The surface of the target that this binder covers is a strand edge flanked by a short stretch of helix and the loop that follows it. The target is a LEA-2 subgroup domain-containing protein from the bacterium Kordia, and the binder is a minibinder of 83 residues. The exposed strand is rich in lysine, with a few acidic and greasy residues between, while the helix end offers mostly small and hydrophobic side chains.

Target sequence: MKKEILAVVGVGVLAIGYYSYKKYKVVKAIIQKLVVRPKDIKDVKLSLKKISFTISLELINNTHFDLGFTTGSIITLNNVKIYTPTGHLLADIKTNVSSLEIPAYGSYTITDLHVEMQTHSLLTQFDKMMEYIATNSLLYELTIVAFGKEFSIAT

Starting binder sequence: SIEKVKIYVFRNKKGIDIYIDIITKKNGQISVLIPYYDPDEDEIKGNAYFVDNEKEAEEVAQRLIKELEEKGSVLLEVENIKF

Here is the predicted structure of the unmutated complex.
């Protein structure tokens, strides 16, 4: 390989590396400033046998940068975990949003987070679930994937 | 901990009482609920809406009130409870 061709390839690799590093730092900074806020819980059904409900969350971009393809990255919302205030896992929902787009100071609404569980052995859990819903006390943990790395965002 | 609750009590055409509860926590979080007991299915049903301030809470409550009244529900009572 001629020295001139090797030098051109070397410069091109360095420019790509610097550009990728810069994008990664920007995307990471945006992800670290994302805020998760509960929006509503709909279709609540509480009985002595079964509990079901559907949650909506807001994922808020508190930066002046757009998150998504305009920043040169593919951002995936992989799953949402839902916990009681005491740390008990209620659900782990695969969302599989493969191209998350959130404008600067905008939000993305995560919908259709359906939870269903049996109440058979857990009367105190029934009372507690009524309380958690009424007082907005459930906790949420989102897993976002960018650049092959997982980032957790929690309430 | 709960600071105060405002409760609207409606009765629908079937005689079922439907509540609209505005729950304000001491930390400023506000929930607006529309719970009712369904005697046919023996379950508590409803929705919960989470808002940032009392103005938004009243807007949600007034929307829900309008929907209930359009379906023929009648307002029976309004209560305010402070803790």
């Amino acid at each position: 390989m001629k020295k001139e061709i090797l030098a051109v390839v070397g410069v091109g690799v360095l420019a790509i590396g610097y550009y990728s590093y810069k994008k990664y730092k920007v995307v990471k900074a945006i992800i670290q400033k994302l805020v998760v806020r509960p929006k509503d819980i709909k279709d609540v059904k509480l009985s002595l046998k079964k509990i079901s409900f559907t949650i909506s969350l807001e994922l808020i971009n508190n930066t002046h940068f757009d998150l998504g393809f305009t920043t040169g990255s593919i951002i995936t919302l992989n799953n949402v975990k839902i916990y009681t205030p005491t740390g008990h896992l209620l659900a782990d929902i695969k969302t599989n949003v493969s191209s998350l787009e959130i404008p600067a100071y905008g939000s993305y609404t995560i919908t259709d987070l359906h939870v269903e569980m049996q109440t058979h052995s857990l009367l105190t859990q029934f009372d507690k679930m009524m309380e958690y819903i009424a007082t907005n006390s459930l906790l949420y943990e989102l897993t976002i994937v960018a650049f092959g790395k997982e980032f957790s965002i929690a309430t | 901990s709960i600071e105060k609750v405002k409760i609207y009590v409606f009765r629908n055409k079937k005689g079922i009482d439907i509540y609209i509860d505005i729950i304000t926590k001491k930390n400023g979080q506000i929930s607006v609920l529309i719970p009712y007991y369904d005697p046919d299915e023996d379950e508590i049903k409803g929705n919960a809406y989470f808002v940032d301030n009392e103005k938004e809470a009243e807007e949600v409550a007034q929307r829900l009130i309008k929907e209930l009244e359009e379906k023929g529900s009648v307002l029976l009572e309004v209560e305010n409870i402070k803790f």

On the target, the strand contributes Arg37 to Leu46, with Ser47 just beyond it, and the helix contributes Met130, Ile133, Ala134 and Thr135, followed by Asn136 and Ser137. The binder lays its fourth strand along the target strand. There, the backbones of its Ile44, Gly46, Ala48 and Phe50 hydrogen-bond to the backbones of target Leu46, Val44, Ile41 and Lys39. Its second and third strands reach the helix end: the side chains of Lys25 and Ser31 hydrogen-bond to the backbones of target Thr135 and Ala134, and Leu33 packs against Ala134. At one end, binder Asp52 forms a salt bridge with target Arg37. Both the structures and the binding outcomes described here are outputs of a model; none has been measured.

The first step tests N47R in the binder's fourth strand. Asn47 packs against target Lys42, and its side chain hydrogen-bonds to the backbone of target Asp43. The mutation is predicted to be strongly detrimental to binding the target, relative to the starting design, which remains the current lead. Arg47 gains a salt bridge with target Asp40 and still packs against Lys42, but the hydrogen bond to Asp43 is gone, and neighboring Tyr49 loses its contact with Lys42. A likely reason is that a second positive charge sits poorly beside a lysine.

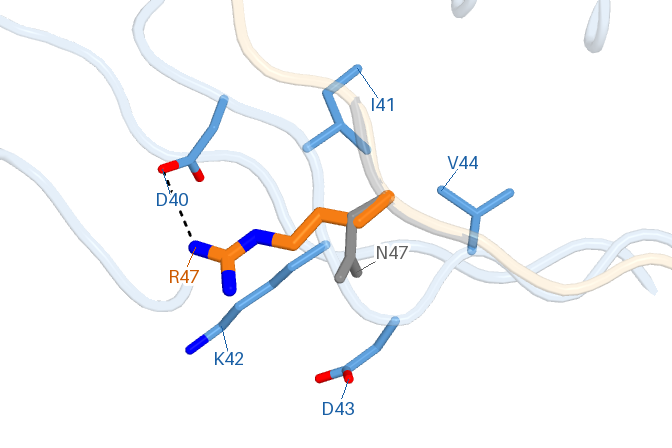
N47R, with the old Asn47 in gray, the new Arg47 in orange and the target's Asp40, Lys42 and Asp43 among the residues in blue. Each close-up shows one of several predicted models, with close polar atoms joined by dashes; some don't hold up in repeat predictions, and the text doesn't count them.

The next step moves to the binder's helix, with A61V. Ala61 has no lasting contact with the target. With A61V, predicted binding holds about steady, and the starting design stays the current lead. Val61 does not reach the target either. The packing of binder Lys25 on target Thr135 disappears from the model, with no visible link to the mutation. The near-neutral result fits a position that lies away from the interface.

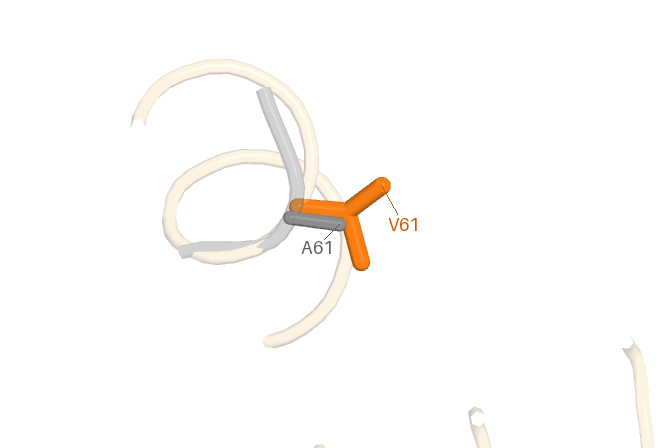
A61V on the binder's helix, where no target residue is close enough to be drawn.

A48I returns to the fourth strand. Ala48 uses its backbone to hydrogen-bond with the backbone of target Ile41, and its small side chain makes no notable contact. The mutation leaves the binder a weaker one by prediction, a plain loss, so the starting design is kept. The backbone pairing survives, and Ile48 adds packing against target Ile41, Val44 and Ile133. More greasy contact therefore does not bring better predicted binding here; the larger side chain may crowd a place where alanine fits.

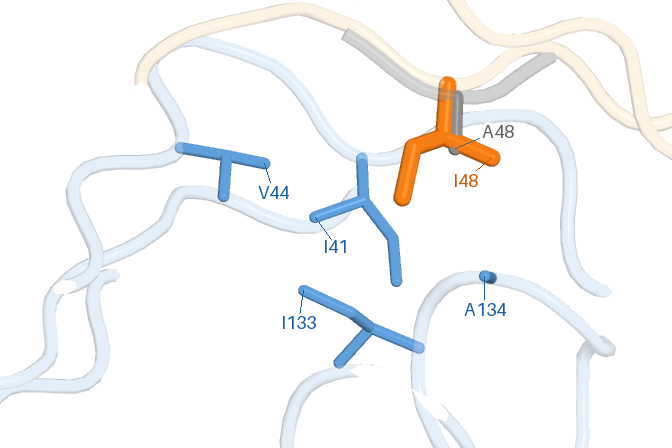
A48I, with the target's Ile41, Val44, Ile133 and Ala134 around the changed side chain.

Three mutations come together in the following step: V9K in the first strand, I22V in the second and G46A in the fourth. Val9 and Ile22 have no lasting contact with the target, whereas Gly46 pairs through its backbone with the backbone of target Val44. What happens to predicted binding with this set is that it goes up, and the triple mutant becomes the current lead. Lys9 and Val22 still touch nothing on the target. Ala46 keeps the backbone pairing and adds packing on Val44, while Ile44 gives up its contact with Met130. The new methyl group at position 46 may help by covering a little more hydrophobic surface, but the three changes are not separated, so the gain cannot be assigned to any one of them.

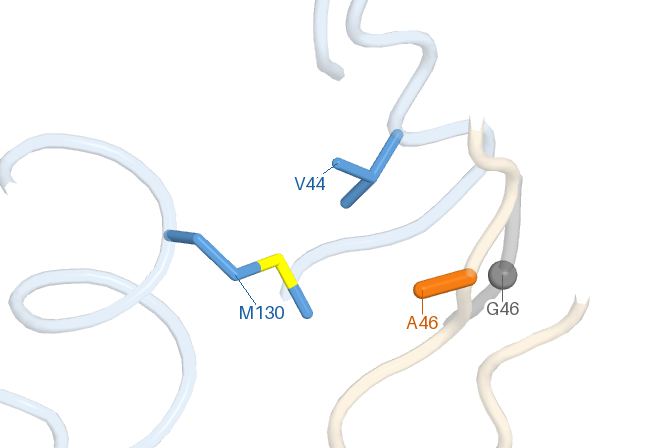
G46A, with the target's Val44 and Met130 in blue.

From this new lead, the next step combines Q29E in the third strand with A61V and Q62E in the helix. None of the three original residues has a lasting contact with the target. Together, the mutations are predicted to be roughly neutral for binding the target relative to the current lead, which does not change. Glu29, Val61 and Glu62 make no lasting contacts of their own. The absence of the target around these side chains offers a simple explanation for the small effect.

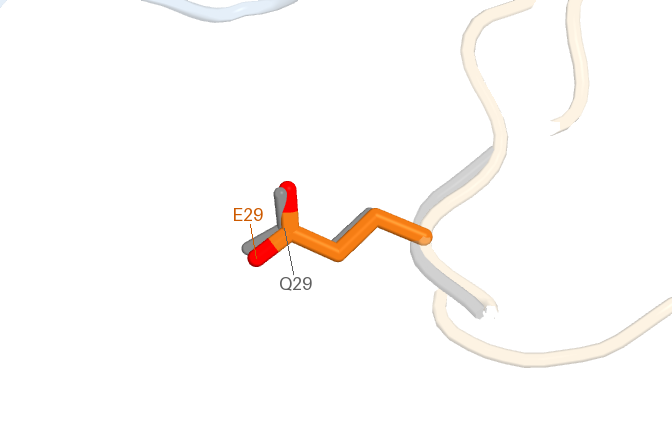
Q29E at the end of the binder's third strand, with no target residue close enough to be drawn.

Another triple follows: S31W, I44V and K45Y. The side chain of Ser31 hydrogen-bonds to the backbone of target Ala134. Ile44 pairs by backbone with target Leu46 and packs on Phe126, and the binder's Lys45 only grazes target Val44 and Lys45. With these mutations, predicted binding weakens greatly, and the current lead is retained. The model no longer settles on a dependable placement for the binder, so no new contacts can be read. Tryptophan is far larger than serine and cannot replace its hydroxyl in the same way, which may contribute, though the step does not show which mutation does the damage.

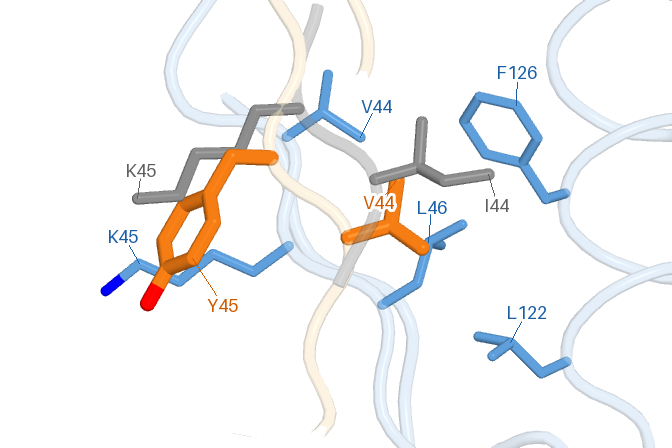
I44V and K45Y, with the target's Val44, Lys45, Leu46, Leu122 and Phe126 in blue.

S31F, A48M and D52E are tried together next. Ser31 holds the backbone of target Ala134 through its side chain, Ala48 pairs by backbone with Ile41, and Asp52 forms the salt bridge with Arg37. The set leaves the binder a much weaker one in the model's estimate, and the lead is unchanged. Again the binder has no trustworthy placement, so the fate of each contact is unknown. Two small side chains have been exchanged for much bulkier ones, a plausible source of trouble, while the part played by the milder D52E cannot be told.

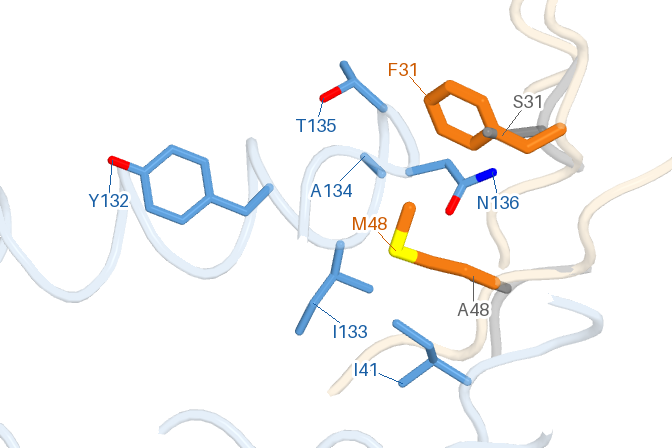
S31F and A48M laid onto the earlier design's pose, with the target's Ile41 and residues Tyr132 to Asn136 in blue.

A48H then tests position 48 alone. As before, Ala48 contributes a backbone hydrogen bond to target Ile41 and little from its side chain. What happens to predicted binding is that it goes down sharply, and the current lead stands. The model loses a reliable placement for the binder, so contacts for His48 cannot be listed. Histidine is both larger and more polar than alanine, and its size alone would fit the weaker prediction already seen with isoleucine here.

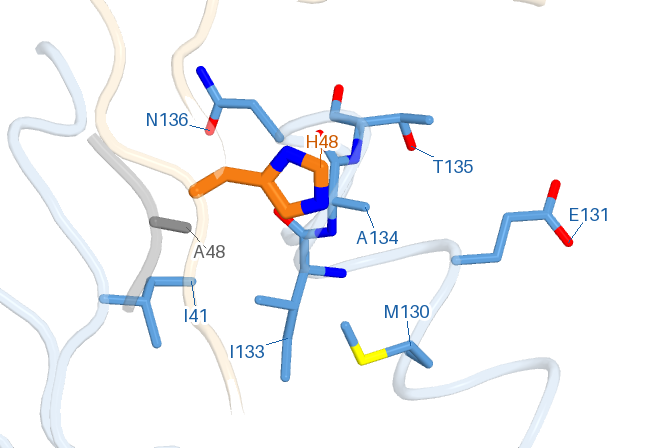
A48H laid onto the earlier design's pose, with the target's Ile41, Met130, Ile133 and Ala134 among the residues in blue.

Q29E is now made by itself. Gln29 in the current lead has no lasting contact with the target. The mutation is predicted to be about neutral for binding the target relative to that lead, which is kept. Glu29 comes just within reach of target Asn136, but the contact is slight. Such a marginal touch would be expected to matter little, in keeping with the earlier combination that included this mutation.

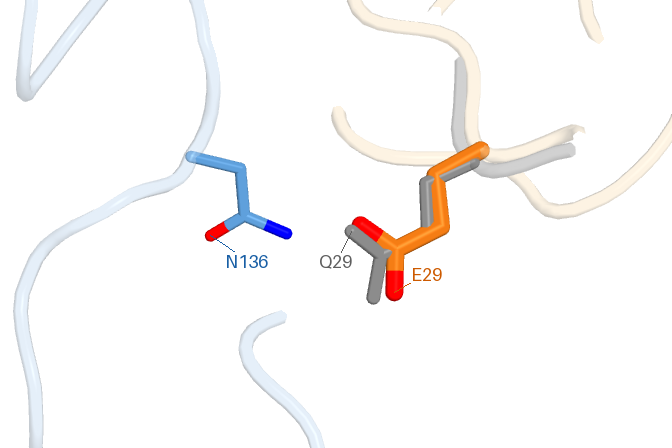
Q29E, with the target's Asn136 in blue.

Q62E, also seen earlier in combination, is likewise tested alone. Gln62 lies on the binder's helix and does not touch the target. With Q62E, predicted binding holds nearly steady, and the lead remains as it was. Glu62 is equally remote from the target. The added negative charge seems to be too far from the interface to have much effect.

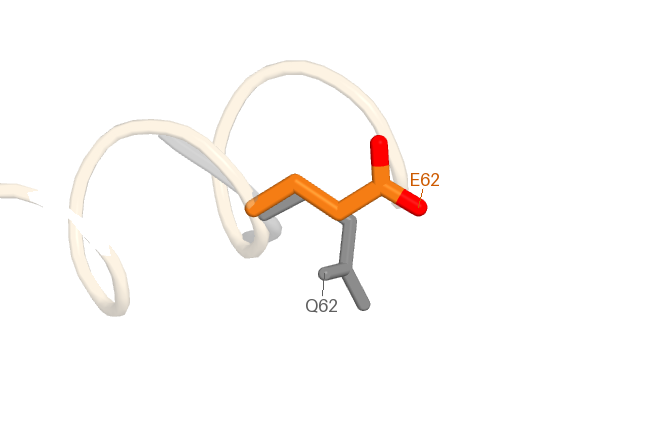
Q62E on the binder's helix, with no target residue close enough to be drawn.

The next step alters three interface residues at once: L33F, Y49W and F50I. Leu33 packs on target Met130 and Ala134, and Tyr49 on Lys42. Phe50 packs across Pro38, Lys39, Asp40, Ile41 and Asn136 while its backbone pairs with that of Lys39. The triple mutant is modelled as a weaker binder, by a plain margin, and the current lead carries on. Phe33 keeps both of its predecessor's contacts, but Trp49 leaves Lys42 for faint touches on Lys39 and Asp40. Ile50 retains its backbone pairing and most of its packing, losing Ile41. Elsewhere, Gln29 gains a hydrogen bond to Asn136, and Ile44 packs on Leu46 and Met130. These gains do not offset the loss; the missing aromatic ring at position 50 is one possible cause, not an isolated one.

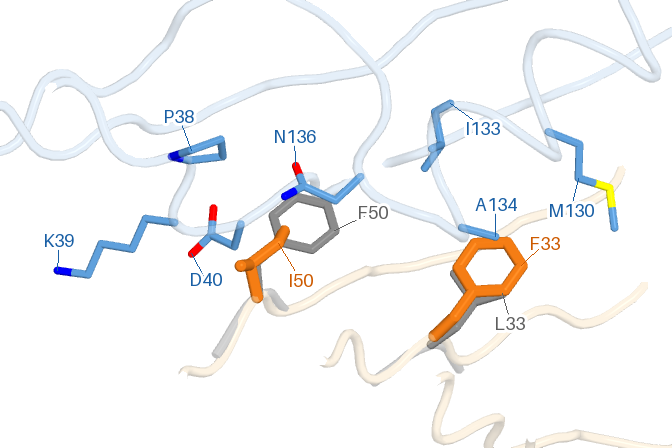
L33F and F50I, with the target's Pro38, Lys39, Asp40, Met130, Ala134 and Asn136 among the residues in blue.

D42N, Y49I and F50R form the next set. Asp42 makes only a glancing contact with target Ser47, Tyr49 packs on Lys42, and Phe50 has the broad packing and backbone pairing just described. What happens to predicted binding is a large drop, so the lead does not move. No dependable placement emerges from the model, and the new side chains cannot be assigned contacts. Replacing a hydrophobic ring at position 50 with a charged arginine, close to target Lys39, is a reasonable suspect, but the other two mutations may share the blame.

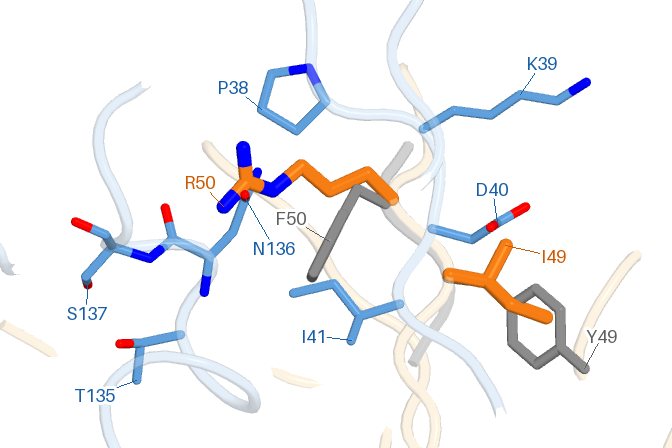
Y49I and F50R laid onto the earlier design's pose, with the target's Pro38 to Ile41 and Asn136 among the residues in blue.

K45W changes the binder's Lys45 alone. That residue has only a light contact with target Val44 and Lys45. The mutation is predicted to be close to neutral for binding the target relative to the current lead, which is retained. Trp45 packs more firmly on the target's Lys45. An aromatic ring can rest against a lysine side chain, but here the extra contact brings no clear predicted benefit.

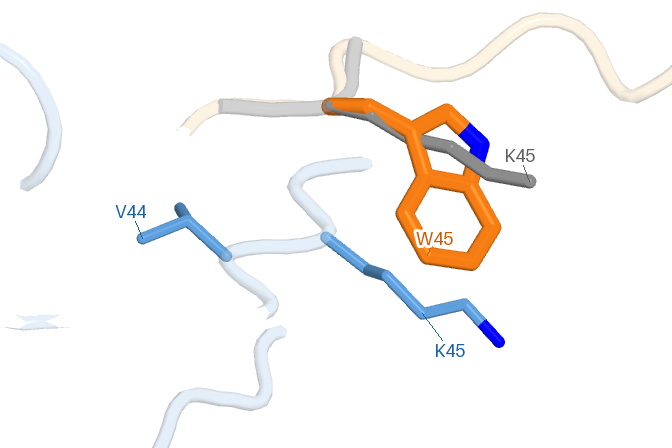
K45W on the binder, with the target's Val44 and Lys45 in blue.

K45F puts a smaller aromatic residue at the same place, where the binder's lysine makes the same light contact. With K45F, predicted binding again stays about level, and the current lead is kept. Phe45 packs on the target's Lys45, while binder Glu43 loses its own packing on that residue. One contact may simply stand in for the other, which would fit the small net change.

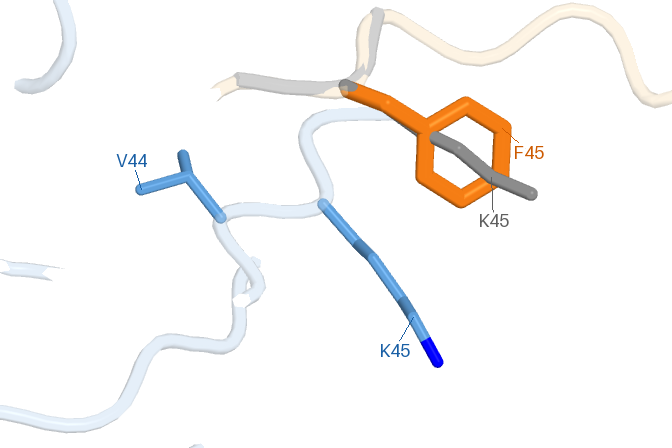
K45F on the binder, with the target's Val44 and Lys45 in blue.

F50M isolates position 50. Phe50 spreads over target Pro38, Lys39, Asp40, Ile41 and Asn136, and its backbone pairs with that of Lys39. The mutation leaves the binder a much weaker one by prediction, and the lead is unchanged. Met50 keeps the backbone pairing but packs only on Lys39 and Asn136; Ile44 gains contact with Met130. Methionine is hydrophobic but lacks the flat ring, so the loss of broad aromatic packing is the likely reason.

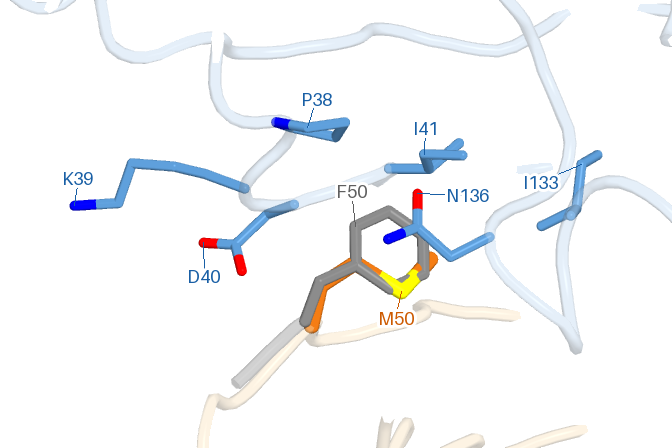
F50M, with the target's Pro38, Lys39, Asp40, Ile41 and Asn136 among the residues in blue.

D21K lies in the binder's second strand. Asp21 has no lasting contact with the target. What happens to predicted binding with D21K is that it goes up, and the mutation is carried forward into a new current lead. Lys21 does not touch the target either. The change reverses a charge, but the contacts do not explain why that should help.

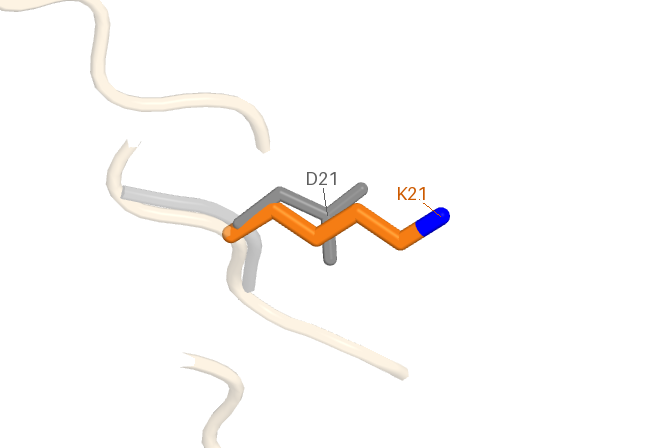
D21K in the binder's second strand, with no target residue close enough to be drawn.

E69R, on the binder's helix, is another reversal of charge. Glu69 makes no lasting contact with the target. Relative to the new lead, the mutation is predicted to be more or less neutral for binding the target, and the lead stays in place. Arg69 also remains clear of the target. Its distance from the interface is enough to account for the weak effect, and positive charge away from the interface is evidently not a general remedy.

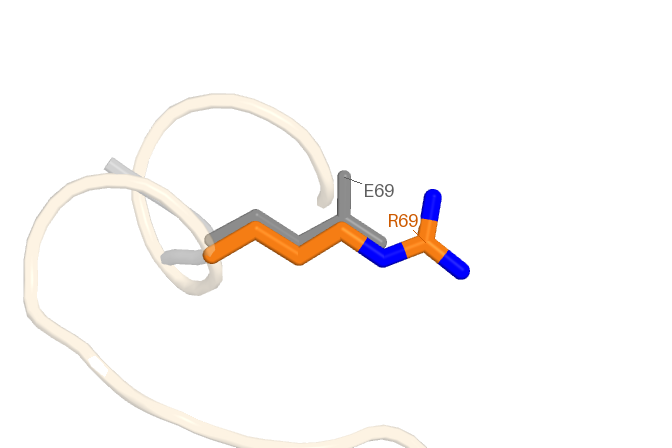
E69R on the binder's helix, with no target residue close enough to be drawn.

P35V changes the end of the binder's third strand. Pro35 has no lasting contact with the target. With P35V, predicted binding improves, and this version becomes the current lead. Val35 makes no contact with the target, so any benefit is probably indirect. Valine is well suited to strands and proline is not, which makes a better-formed binder strand a possible explanation.

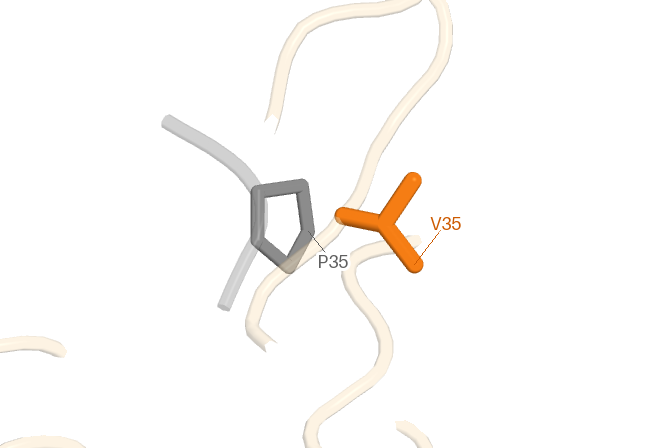
P35V in the binder's third strand, with no target residue close enough to be drawn.

Y49R tests position 49 by itself. Tyr49 packs on target Lys42. The mutation leaves the binder about equally good by prediction, and the current lead is not replaced. Arg49 packs on Lys39 instead of Lys42, while Lys25 loses its packing on Thr135 and Leu33 its packing on Ala134. The exchange of one lysine contact for another may explain why so little changes, and it suggests that the tyrosine ring is not essential.

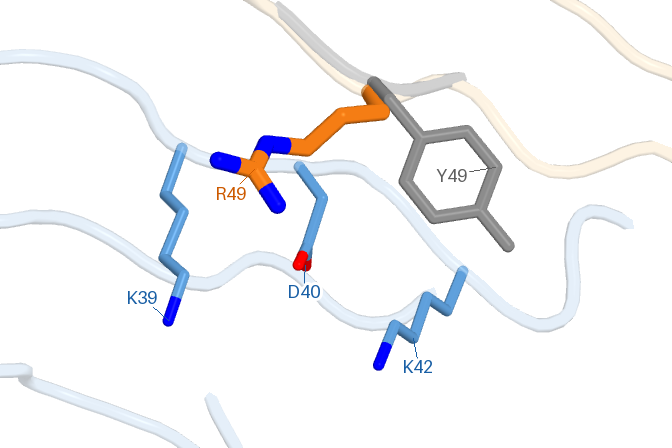
Y49R, with the target's Lys39, Asp40 and Lys42 in blue.

The best design overall is thus the lead that carries V9K, I22V, G46A, D21K and P35V. Its binding is predicted to be far better than that of the starting design, and the model places its interface with confidence.

Final binder sequence: SIEKVKIYKFRNKKGIDIYIKVITKKNGQISVLIVYYDPDEDEIKANAYFVDNEKEAEEVAQRLIKELEEKGSVLLEVENIKF

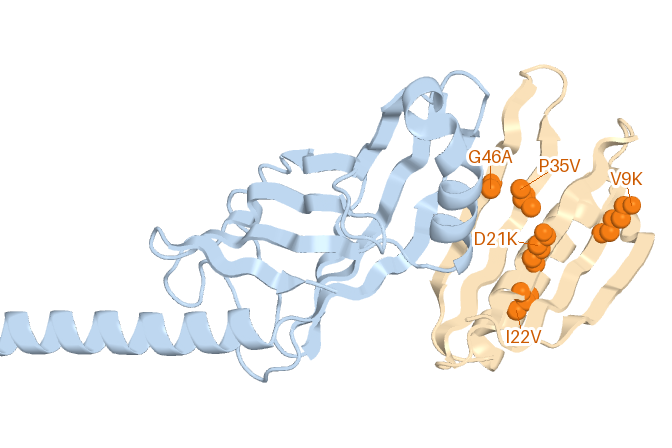
The whole final complex, with the target in pale blue, the binder in pale orange and the side chains that differ from the starting design as orange spheres.

The predictions favor a binder that pairs its edge strand with target residues Lys39 to Leu46 and fits its side chains closely around that pairing. Position 50 calls for a phenylalanine: methionine alone is predicted to cost a great deal, and isoleucine and arginine both appear in sets that weaken binding. Position 48 calls for a small residue. Isoleucine and histidine each do harm alone in the model, even though isoleucine adds contacts, and methionine appears in a failed set. Position 47 favors a neutral, polar asparagine that can reach the backbone of Asp43; arginine is a poor substitute despite its salt bridge with Asp40.

At position 46, alanine is compatible with the strand pairing and adds contact with Val44, though its own share of the gain is unproven. Position 31 is best left as serine, which holds the backbone of Ala134, but the evidence against large aromatics there comes only from combinations. The same caution applies to keeping Asp52 opposite Arg37. Positions 45 and 49 are more forgiving: lysine, tryptophan and phenylalanine are predicted to serve about equally well at the first, and tyrosine and arginine at the second.

Away from the interface, lysine at position 21 and valine at position 35 are favored, while the tested changes at positions 29, 61, 62 and 69 do little. What to avoid, then, is bulk at position 48, added positive charge at position 47 and the loss of the ring at position 50. A new contact is not a gain in itself if it disturbs a fit that already works.